This site asks a binder to handle two kinds of chemistry at once. Its aromatic side chains offer greasy surfaces to bury, while its loops carry acidic groups and exposed backbone that need polar partners if they are to give up water. The target is a DUF1905 domain-containing protein from Parasphingorhabdus, and the binder is a nanobody.

Target sequence: MSNHAYMITNELWTWTSENRRGNYHFLSVPDDIEKEIRTHAAVRRLELGLPTKRGWGAVKVEATIGKTVWQTSMFPGIDENAYVLPVKASVRKAEGIVVGNKVSCKLELL

Starting nanobody: DVQLQASGGGSVQAGGSLRLSCVASQNGVFRYNMGWYRQVPGSQRERVALIFLDAIDYAGSVEGRFTISRDNAKNSIYLQMNNLKPEDSAVYYCRAAFDGTYWGQGTQVTVSS

Folding the sequences together gives this model.
Amino acid sequence: MSNHAYMITNELWTWTSENRRGNYHFLSVPDDIEKEIRTHAAVRRLELGLPTKRGWGAVKVEATIGKTVWQTSMFPGIDENAYVLPVKASVRKAEGIVVGNKVSCKLELL
Amino acid sequence: DVQLQASGGGSVQAGGSLRLSCVASQNGVFRYNMGWYRQVPGSQRERVALIFLDAIDYAGSVEGRFTISRDNAKNSIYLQMNNLKPEDSAVYYCRAAFDGTYWGQGTQVTVSS
Repeated sequence: MSNHAYMITNELWTWTSENRRGNYHFLSVPDDIEKEIRTHAAVRRLELGLPTKRGWGAVKVEATIGKTVWQTSMFPGIDENAYVLPVKASVRKAEGIVVGNKVSCKLELL
Repeated sequence: DVQLQASGGGSVQAGGSLRLSCVASQNGVFRYNMGWYRQVPGSQRERVALIFLDAIDYAGSVEGRFTISRDNAKNSIYLQMNNLKPEDSAVYYCRAAFDGTYWGQGTQVTVSS
């Protein structure tokens, strides 16, 4: 276990709430990668002397797709689904990615 | 250890209303992914209402009649159920996805004709 980059490659997918205008776009985070990142975050919190129970589900990350770098969080998914990483519109436009594309994304724990 | 406790169920005649409550044992549980589900014996549990990130979503069968809400100061979510129908009878469970998935114990709602 180290303080390094994690790589995911998954299909970009979309979810639209009936109560919202617009939609979210997500990459699913594989279970093994999600667990590694969350374990790393928990260990870091202990090493820094931070209170227990501070890992409230969401994990702050720096994400990289292609040449675009941004800060976001990964979140527990809907209905027991994998953790999800939102990919905002500016990133999708900059990298020319759309729903259905397989996207490689680097994640670094913040 | 996170615990969710659901309450507010009961018996009501069709057309009536009930308000379900679910309280979490810790702060921050109802932040990103929480909702209400229901189950009739012999069927799979179905999602009724969801708060996910900043969005709210409802099953089509309850839209316009049910309202989910959240009060983070009280570590609680609620389900206001209006114009209840016999087909709304079920055990209702609250759920939060947080650092794991947590379910309440369920509260029975029975709607009679």

Every structure and outcome here is a computational prediction, and none comes from an experiment. Residues are numbered sequentially along each chain, not by an antibody scheme. Each step mutates the template, meaning the best design so far, and is judged against it.

At the outset, the binder's CDR2 lies against the target's Trp15, Tyr24, Phe26, Phe75 and Ile78. Framework and CDR3 residues meet the target's acidic pair, Asp79 and Glu80.

## Step 1: F98G

The binder's Phe98, in CDR3, rests against the target's Trp56 and makes a backbone hydrogen bond to Tyr83. Replacing it with glycine is predicted to strengthen binding, so F98G enters the template.

Gly98 only grazes the target, but the binder's Val29 and Asp99 now lie against Trp56, and Val29 adds a backbone hydrogen bond to it. Removing the ring probably lets these neighbors gather around the tryptophan.

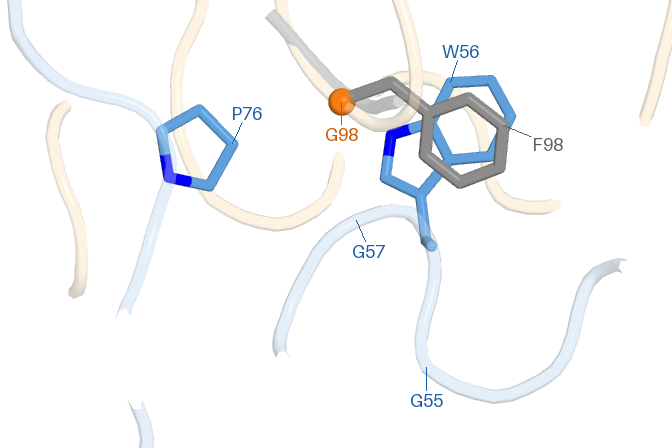
F98G near the target's Gly55, Trp56, Gly57 and Pro76, with the old side chain gray, the new one orange and target residues blue. Each close-up shows one of several predicted models, with close polar atoms joined by dashes; a bond that most other predictions lack is treated as absent in the text.

## Step 2: Y32F and Y102K

In CDR1, Tyr32 contacts the target's Trp56, Ala58 and Phe75, while Tyr102 of CDR3 also leans on Trp56. Mutating them together leaves predicted binding about the same, and the template stays.

Phe32 keeps Ala58 and Phe75 but loses Trp56, which Lys102 still touches. Elsewhere the binder's Phe52 and Ala96 gain contacts, while Val29 and Asp99 lose backbone hydrogen bonds. These shifts may cancel out.

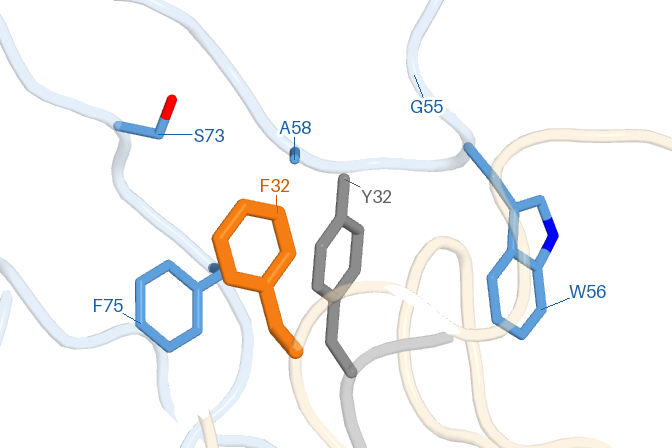
Y32F beside the target's Trp56, Ala58 and Phe75.

## Step 3: Y58F

The binder's Tyr58, in CDR2, has no lasting contact with the target in this template. Removing its hydroxyl is computed to be neutral and is not carried forward.

Phe58 brushes the target's Glu18, and the binder's Ile56 gains a backbone hydrogen bond to Asn19. The hydroxyl seems to have little to do at this edge.

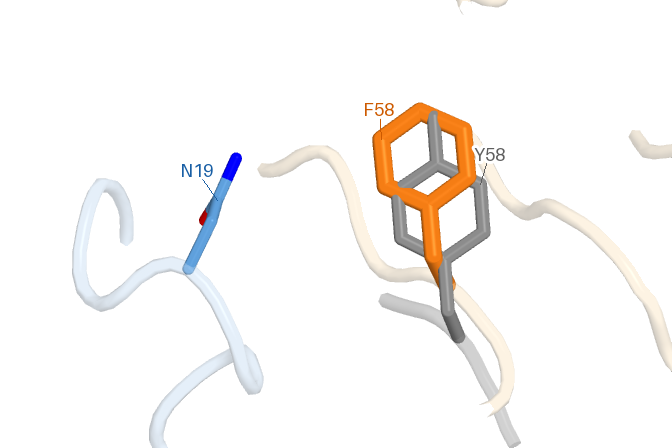
Y58F near the target's Asn19.

## Step 4: G28W and L53F

Gly28 in CDR1 just reaches the target's Trp56, and Leu53 in CDR2 sits against Tyr24, Phe26 and Phe75. Enlarging both is computed to be strongly unfavorable, and the pair is dropped.

The binder has no reliable predicted placement, so there are no new contacts to interpret. This step alone cannot divide the blame.

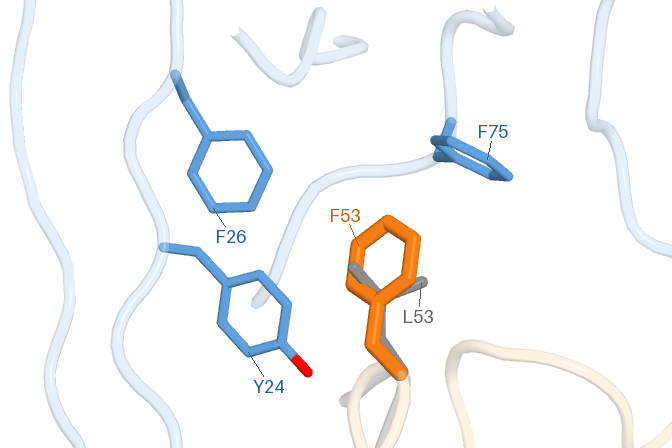
L53F with the target's Tyr24, Phe26 and Phe75.

## Step 5: L53F

Here only Leu53 changes, amid the target's Tyr24, Phe26 and Phe75. Phenylalanine is predicted to weaken binding, so leucine stays.

Phe53 touches the same rings, and the contacts do not explain the loss. A flat, rigid ring may fit among them less well than a branched aliphatic chain. The penalty is milder than in step 4, suggesting that G28W contributed there.

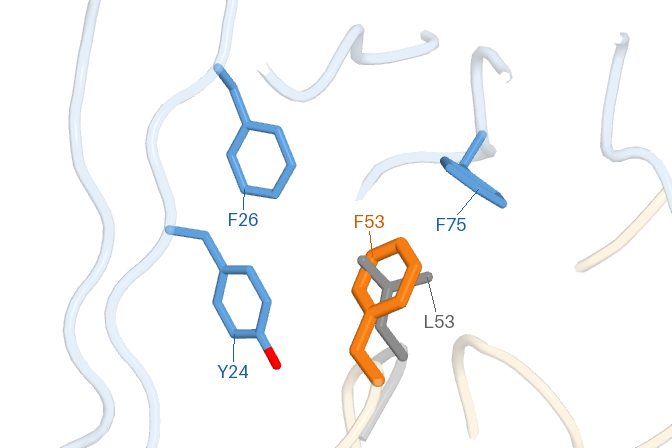
L53F among the target's Tyr24, Phe26 and Phe75.

## Step 6: I56F

The binder's Ile56, in CDR2, hydrogen bonds through its backbone to the target's Ser17. With phenylalanine here, predicted binding is essentially unchanged, and the template stands.

Phe56 preserves that bond and lies against the target's Arg20, while the binder's Asp99 gains a hydrogen bond to the backbone of Gly57. A position that works through its backbone can plausibly accept different side chains.

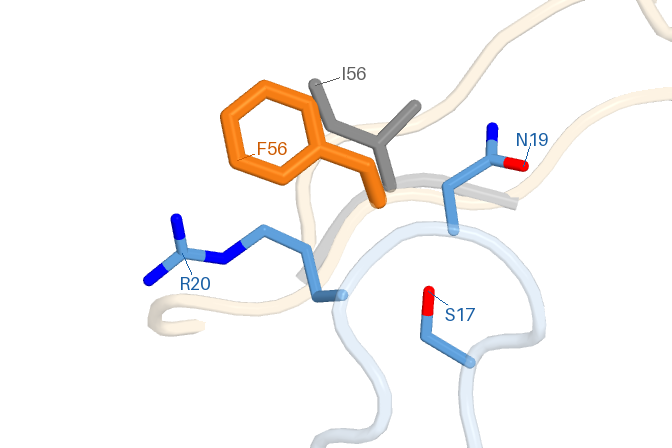
I56F near the target's Ser17, Asn19 and Arg20.

## Step 7: A55S

Ala55 of CDR2 rests on the target's Trp15. Serine makes no appreciable difference to computed binding, so alanine remains.

Ser55 touches the same tryptophan, and its hydroxyl finds no hydrogen bond on the target. Either small side chain appears sufficient.

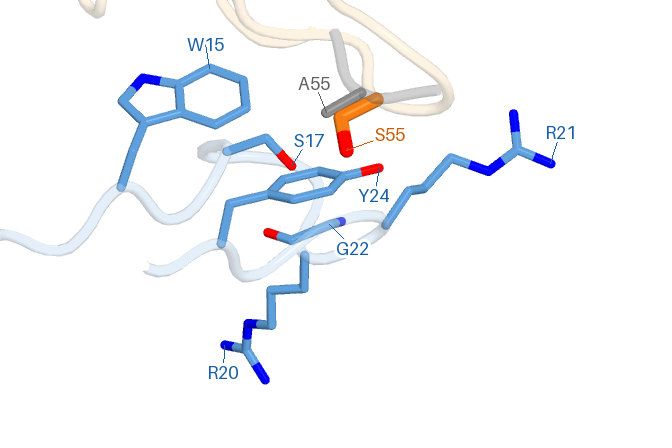
A55S beside the target's Trp15, Ser17 and Tyr24.

## Step 8: G28Y and A97M

The binder's Gly28 lightly touches the target's Trp56, and Ala97 in CDR3 skims Trp56 and Pro76. The double mutation is computed to be favorable, and both changes join the template.

Met97 reaches the target's Glu80, and the binder's Arg95 gains a salt bridge with Asp79. Tyr28 makes no consistent contact. Methionine's flexible chain may help seat CDR3 against the acidic loop, but neither mutation can take the credit alone.

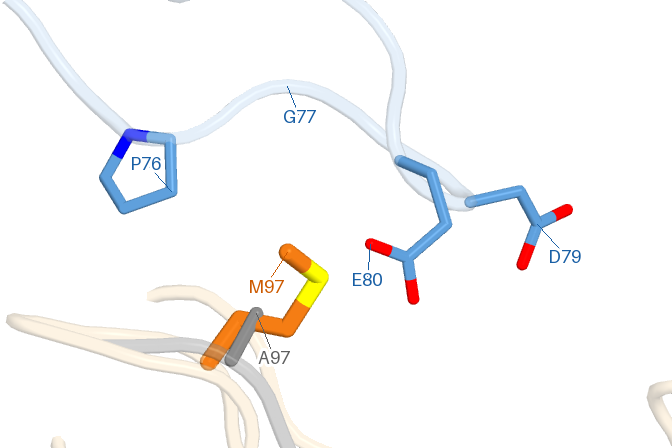
A97M near the target's Pro76, Gly77, Asp79 and Glu80.

## Step 9: Y32N

The binder's Tyr32 spans the target's Trp56, Ala58 and Phe75. Binding is predicted to weaken with asparagine, and tyrosine is retained.

Asn32 holds none of these contacts. The binder's Asp54 also loses its backbone hydrogen bond to Tyr24, although Met97 picks up Pro76. Since phenylalanine was tolerated in step 2, the ring is probably what this hydrophobic patch needs.

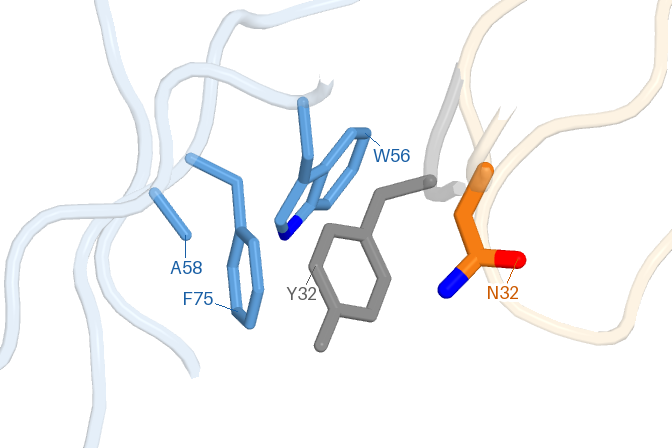
Y32N with the target's Trp56, Ala58 and Phe75.

## Step 10: Y28W

Tyr28 of CDR1 has no settled partner on the target. Tryptophan in its place is predicted to weaken binding sharply and is discarded.

Trp28 lies against the target's Arg54 and Gly55, and the binder's Asp99 forms a backbone-to-backbone hydrogen bond with Gly55. However, the binder's Val29 loses its hold on Trp56. The larger ring may buy new contacts by disturbing a more valuable arrangement.

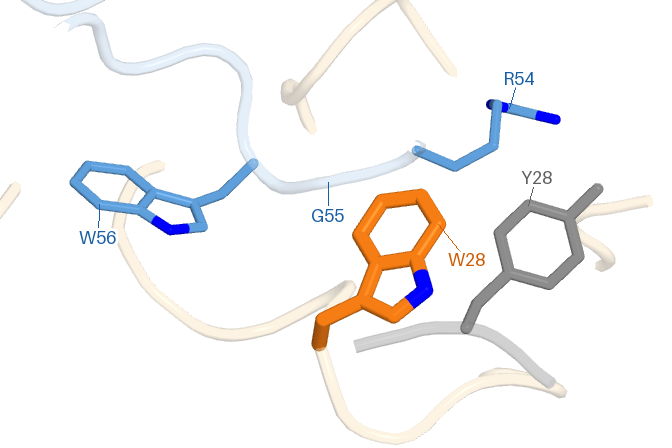
Y28W near the target's Arg54, Gly55 and Trp56, with the old binder laid onto the new pose.

## Step 11: G98Y

The binder's Gly98 sits lightly against the target's Trp56, Gly57, Pro76 and Tyr83. Tyrosine here is computed to be highly unfavorable, so glycine stays.

No trustworthy bound arrangement emerges. Together with step 1, this suggests that a ring at position 98 crowds the target's Trp56 loop, or that CDR3 needs glycine's backbone freedom.

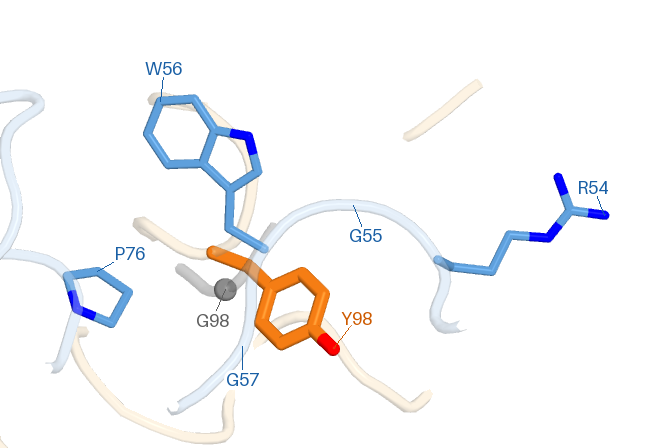
G98Y beside the target's Gly55, Trp56, Gly57 and Pro76.

## Step 12: N27G and V29L

In CDR1, Asn27 makes no regular target contact, whereas Val29 leans on the target's Trp56. Changing both brings a large predicted weakening of binding, and neither is kept.

Neither Gly27 nor Leu29 engages the target steadily, so the valine's contact goes unreplaced. Leucine may be the wrong shape, or glycine may loosen the loop; the pair cannot tell us which.

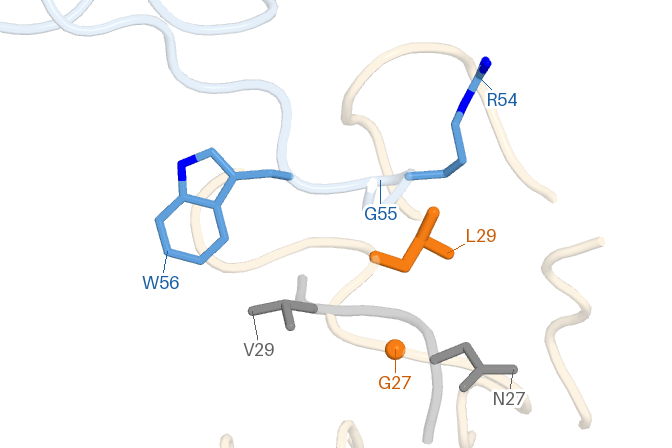
V29L and N27G near the target's Arg54, Gly55 and Trp56.

## Step 13: Y28S

The binder's Tyr28 still lacks a persistent target contact. Shrinking it to serine is computed to be unfavorable, leaving the template as it is.

Ser28 only brushes the target's Trp56, so the contacts offer little explanation. Tyrosine may help shape CDR1 or touch the target intermittently, in a way that neither serine nor tryptophan reproduces.

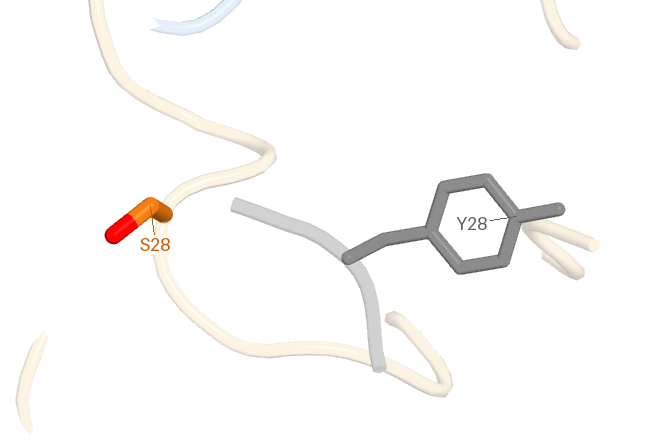
Y28S, with the old binder laid onto the new pose and no target residue close enough to draw.

## Step 14: R95K

Arg95 of CDR3 forms a salt bridge with the target's Asp79. Lysine is predicted to strengthen binding, and R95K becomes part of the template.

Lys95 bridges to both Asp79 and Glu80. The charge is unchanged, so the gain probably comes from geometry: a compact ammonium group may sit between the carboxylates more easily than arginine's broad guanidinium.

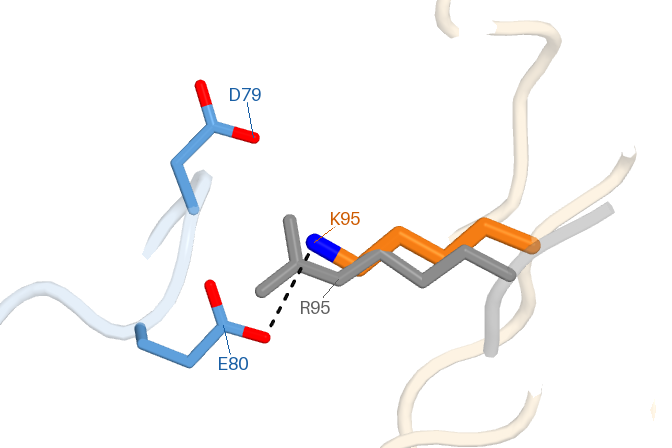
R95K with the target's Asp79 and Glu80.

## Step 15: D99G

The binder's Asp99, in CDR3, lies against the target's Trp56. Removing its side chain is computed to be strongly unfavorable, so aspartate stays.

Gly99 makes only glancing contact with Arg38, Trp56 and Gly57, and the binder's Tyr32 loses contact with Pro76. Beyond the lost packing, a second consecutive glycine may leave CDR3 too flexible.

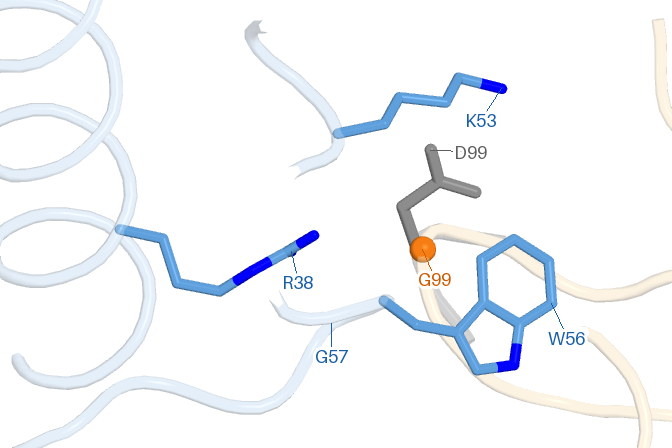
D99G near the target's Arg38, Lys53, Trp56 and Gly57.

## Step 16: Y28G and R31K

In the current template, Tyr28 rests on the target's Trp56 and makes a backbone hydrogen bond to it. Arg31, also in CDR1, has no stable contact. Together the mutations are predicted to weaken binding greatly, and both are dropped.

Gly28 and Lys31 merely graze Trp56. The binder's Tyr32 loses Pro76 and its hydrogen bonds to the backbone of Trp56 and Ala58, though Leu50 gains contact with Trp15. Losing the ring at position 28 is a plausible cause given step 13, but R31K may contribute.

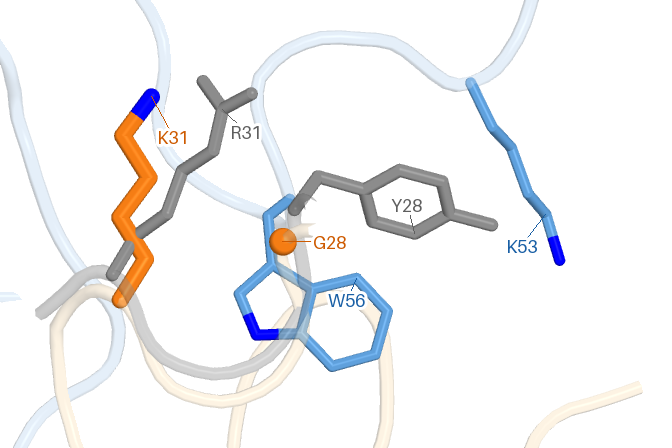
Y28G and R31K near the target's Lys53 and Trp56.

## Step 17: N33T and D99G

Asn33 of CDR1 skims the target's Pro76, Gly77 and Ile78, while the binder's Asp99 contacts Trp56. This combination is computed to be very unfavorable, and the template is unchanged.

The prediction cannot place the binder with confidence. D99G was already very costly alone, so we learn only that N33T does not rescue it.

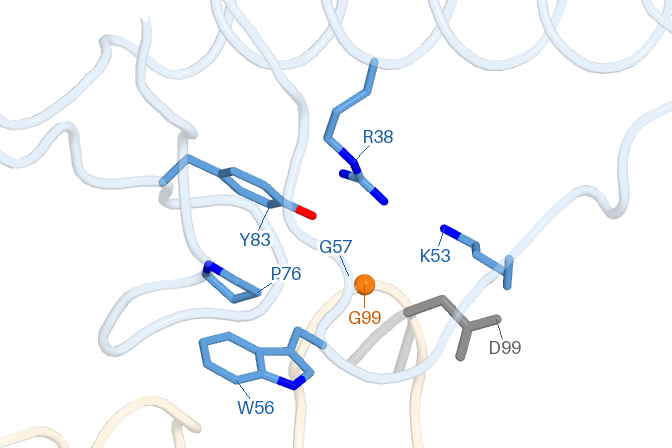
D99G with the target's Arg38, Trp56, Gly57, Pro76 and Tyr83.

## What the target wants

The best design is the template from step 14, carrying G28Y, R95K, A97M and F98G. It is predicted to bind far more strongly than the starting nanobody, with moderate confidence in the modelled interface.

Final nanobody: DVQLQASGGGSVQAGGSLRLSCVASQNYVFRYNMGWYRQVPGSQRERVALIFLDAIDYAGSVEGRFTISRDNAKNSIYLQMNNLKPEDSAVYYCKAMGDGTYWGQGTQVTVSS

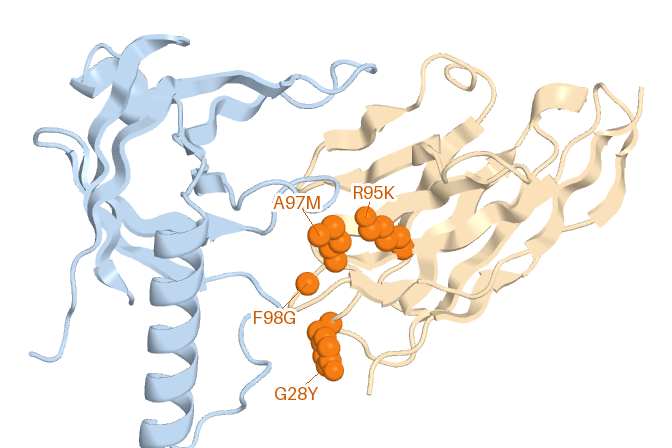
The final complex, with the target pale blue, the binder pale orange and side chains that differ from the start as orange spheres.

The predictions favor surrounding the target's Trp56, here with the binder's Val2, Tyr28, Val29, Tyr32, Asp99 and Tyr102. They prefer tyrosine at position 28, an aromatic ring at 32, glycine at 98 and aspartate over glycine at 99.

At the target's acidic Asp79 and Glu80, they favor lysine at binder position 95. It works alongside Arg47, the hydrogen bonds of Tyr37 and Thr101, and Met97, whose separate value is untested.

Against the target's Trp15, Tyr24, Phe26, Phe75 and Ile78, the modelled binder presents hydrophobic Leu50, Phe52 and Leu53, with leucine preferred to phenylalanine at 53. Nearby positions 55, 56 and 58 tolerate the substitutions tried, without gain.

The predictions argue against rings at binder position 98, tryptophan or very small residues at 28, asparagine at 32, glycine at 99, and N27G combined with V29L. Above all, they disfavor loosening the binder's hold around the target's Trp56, even in exchange for new contacts nearby.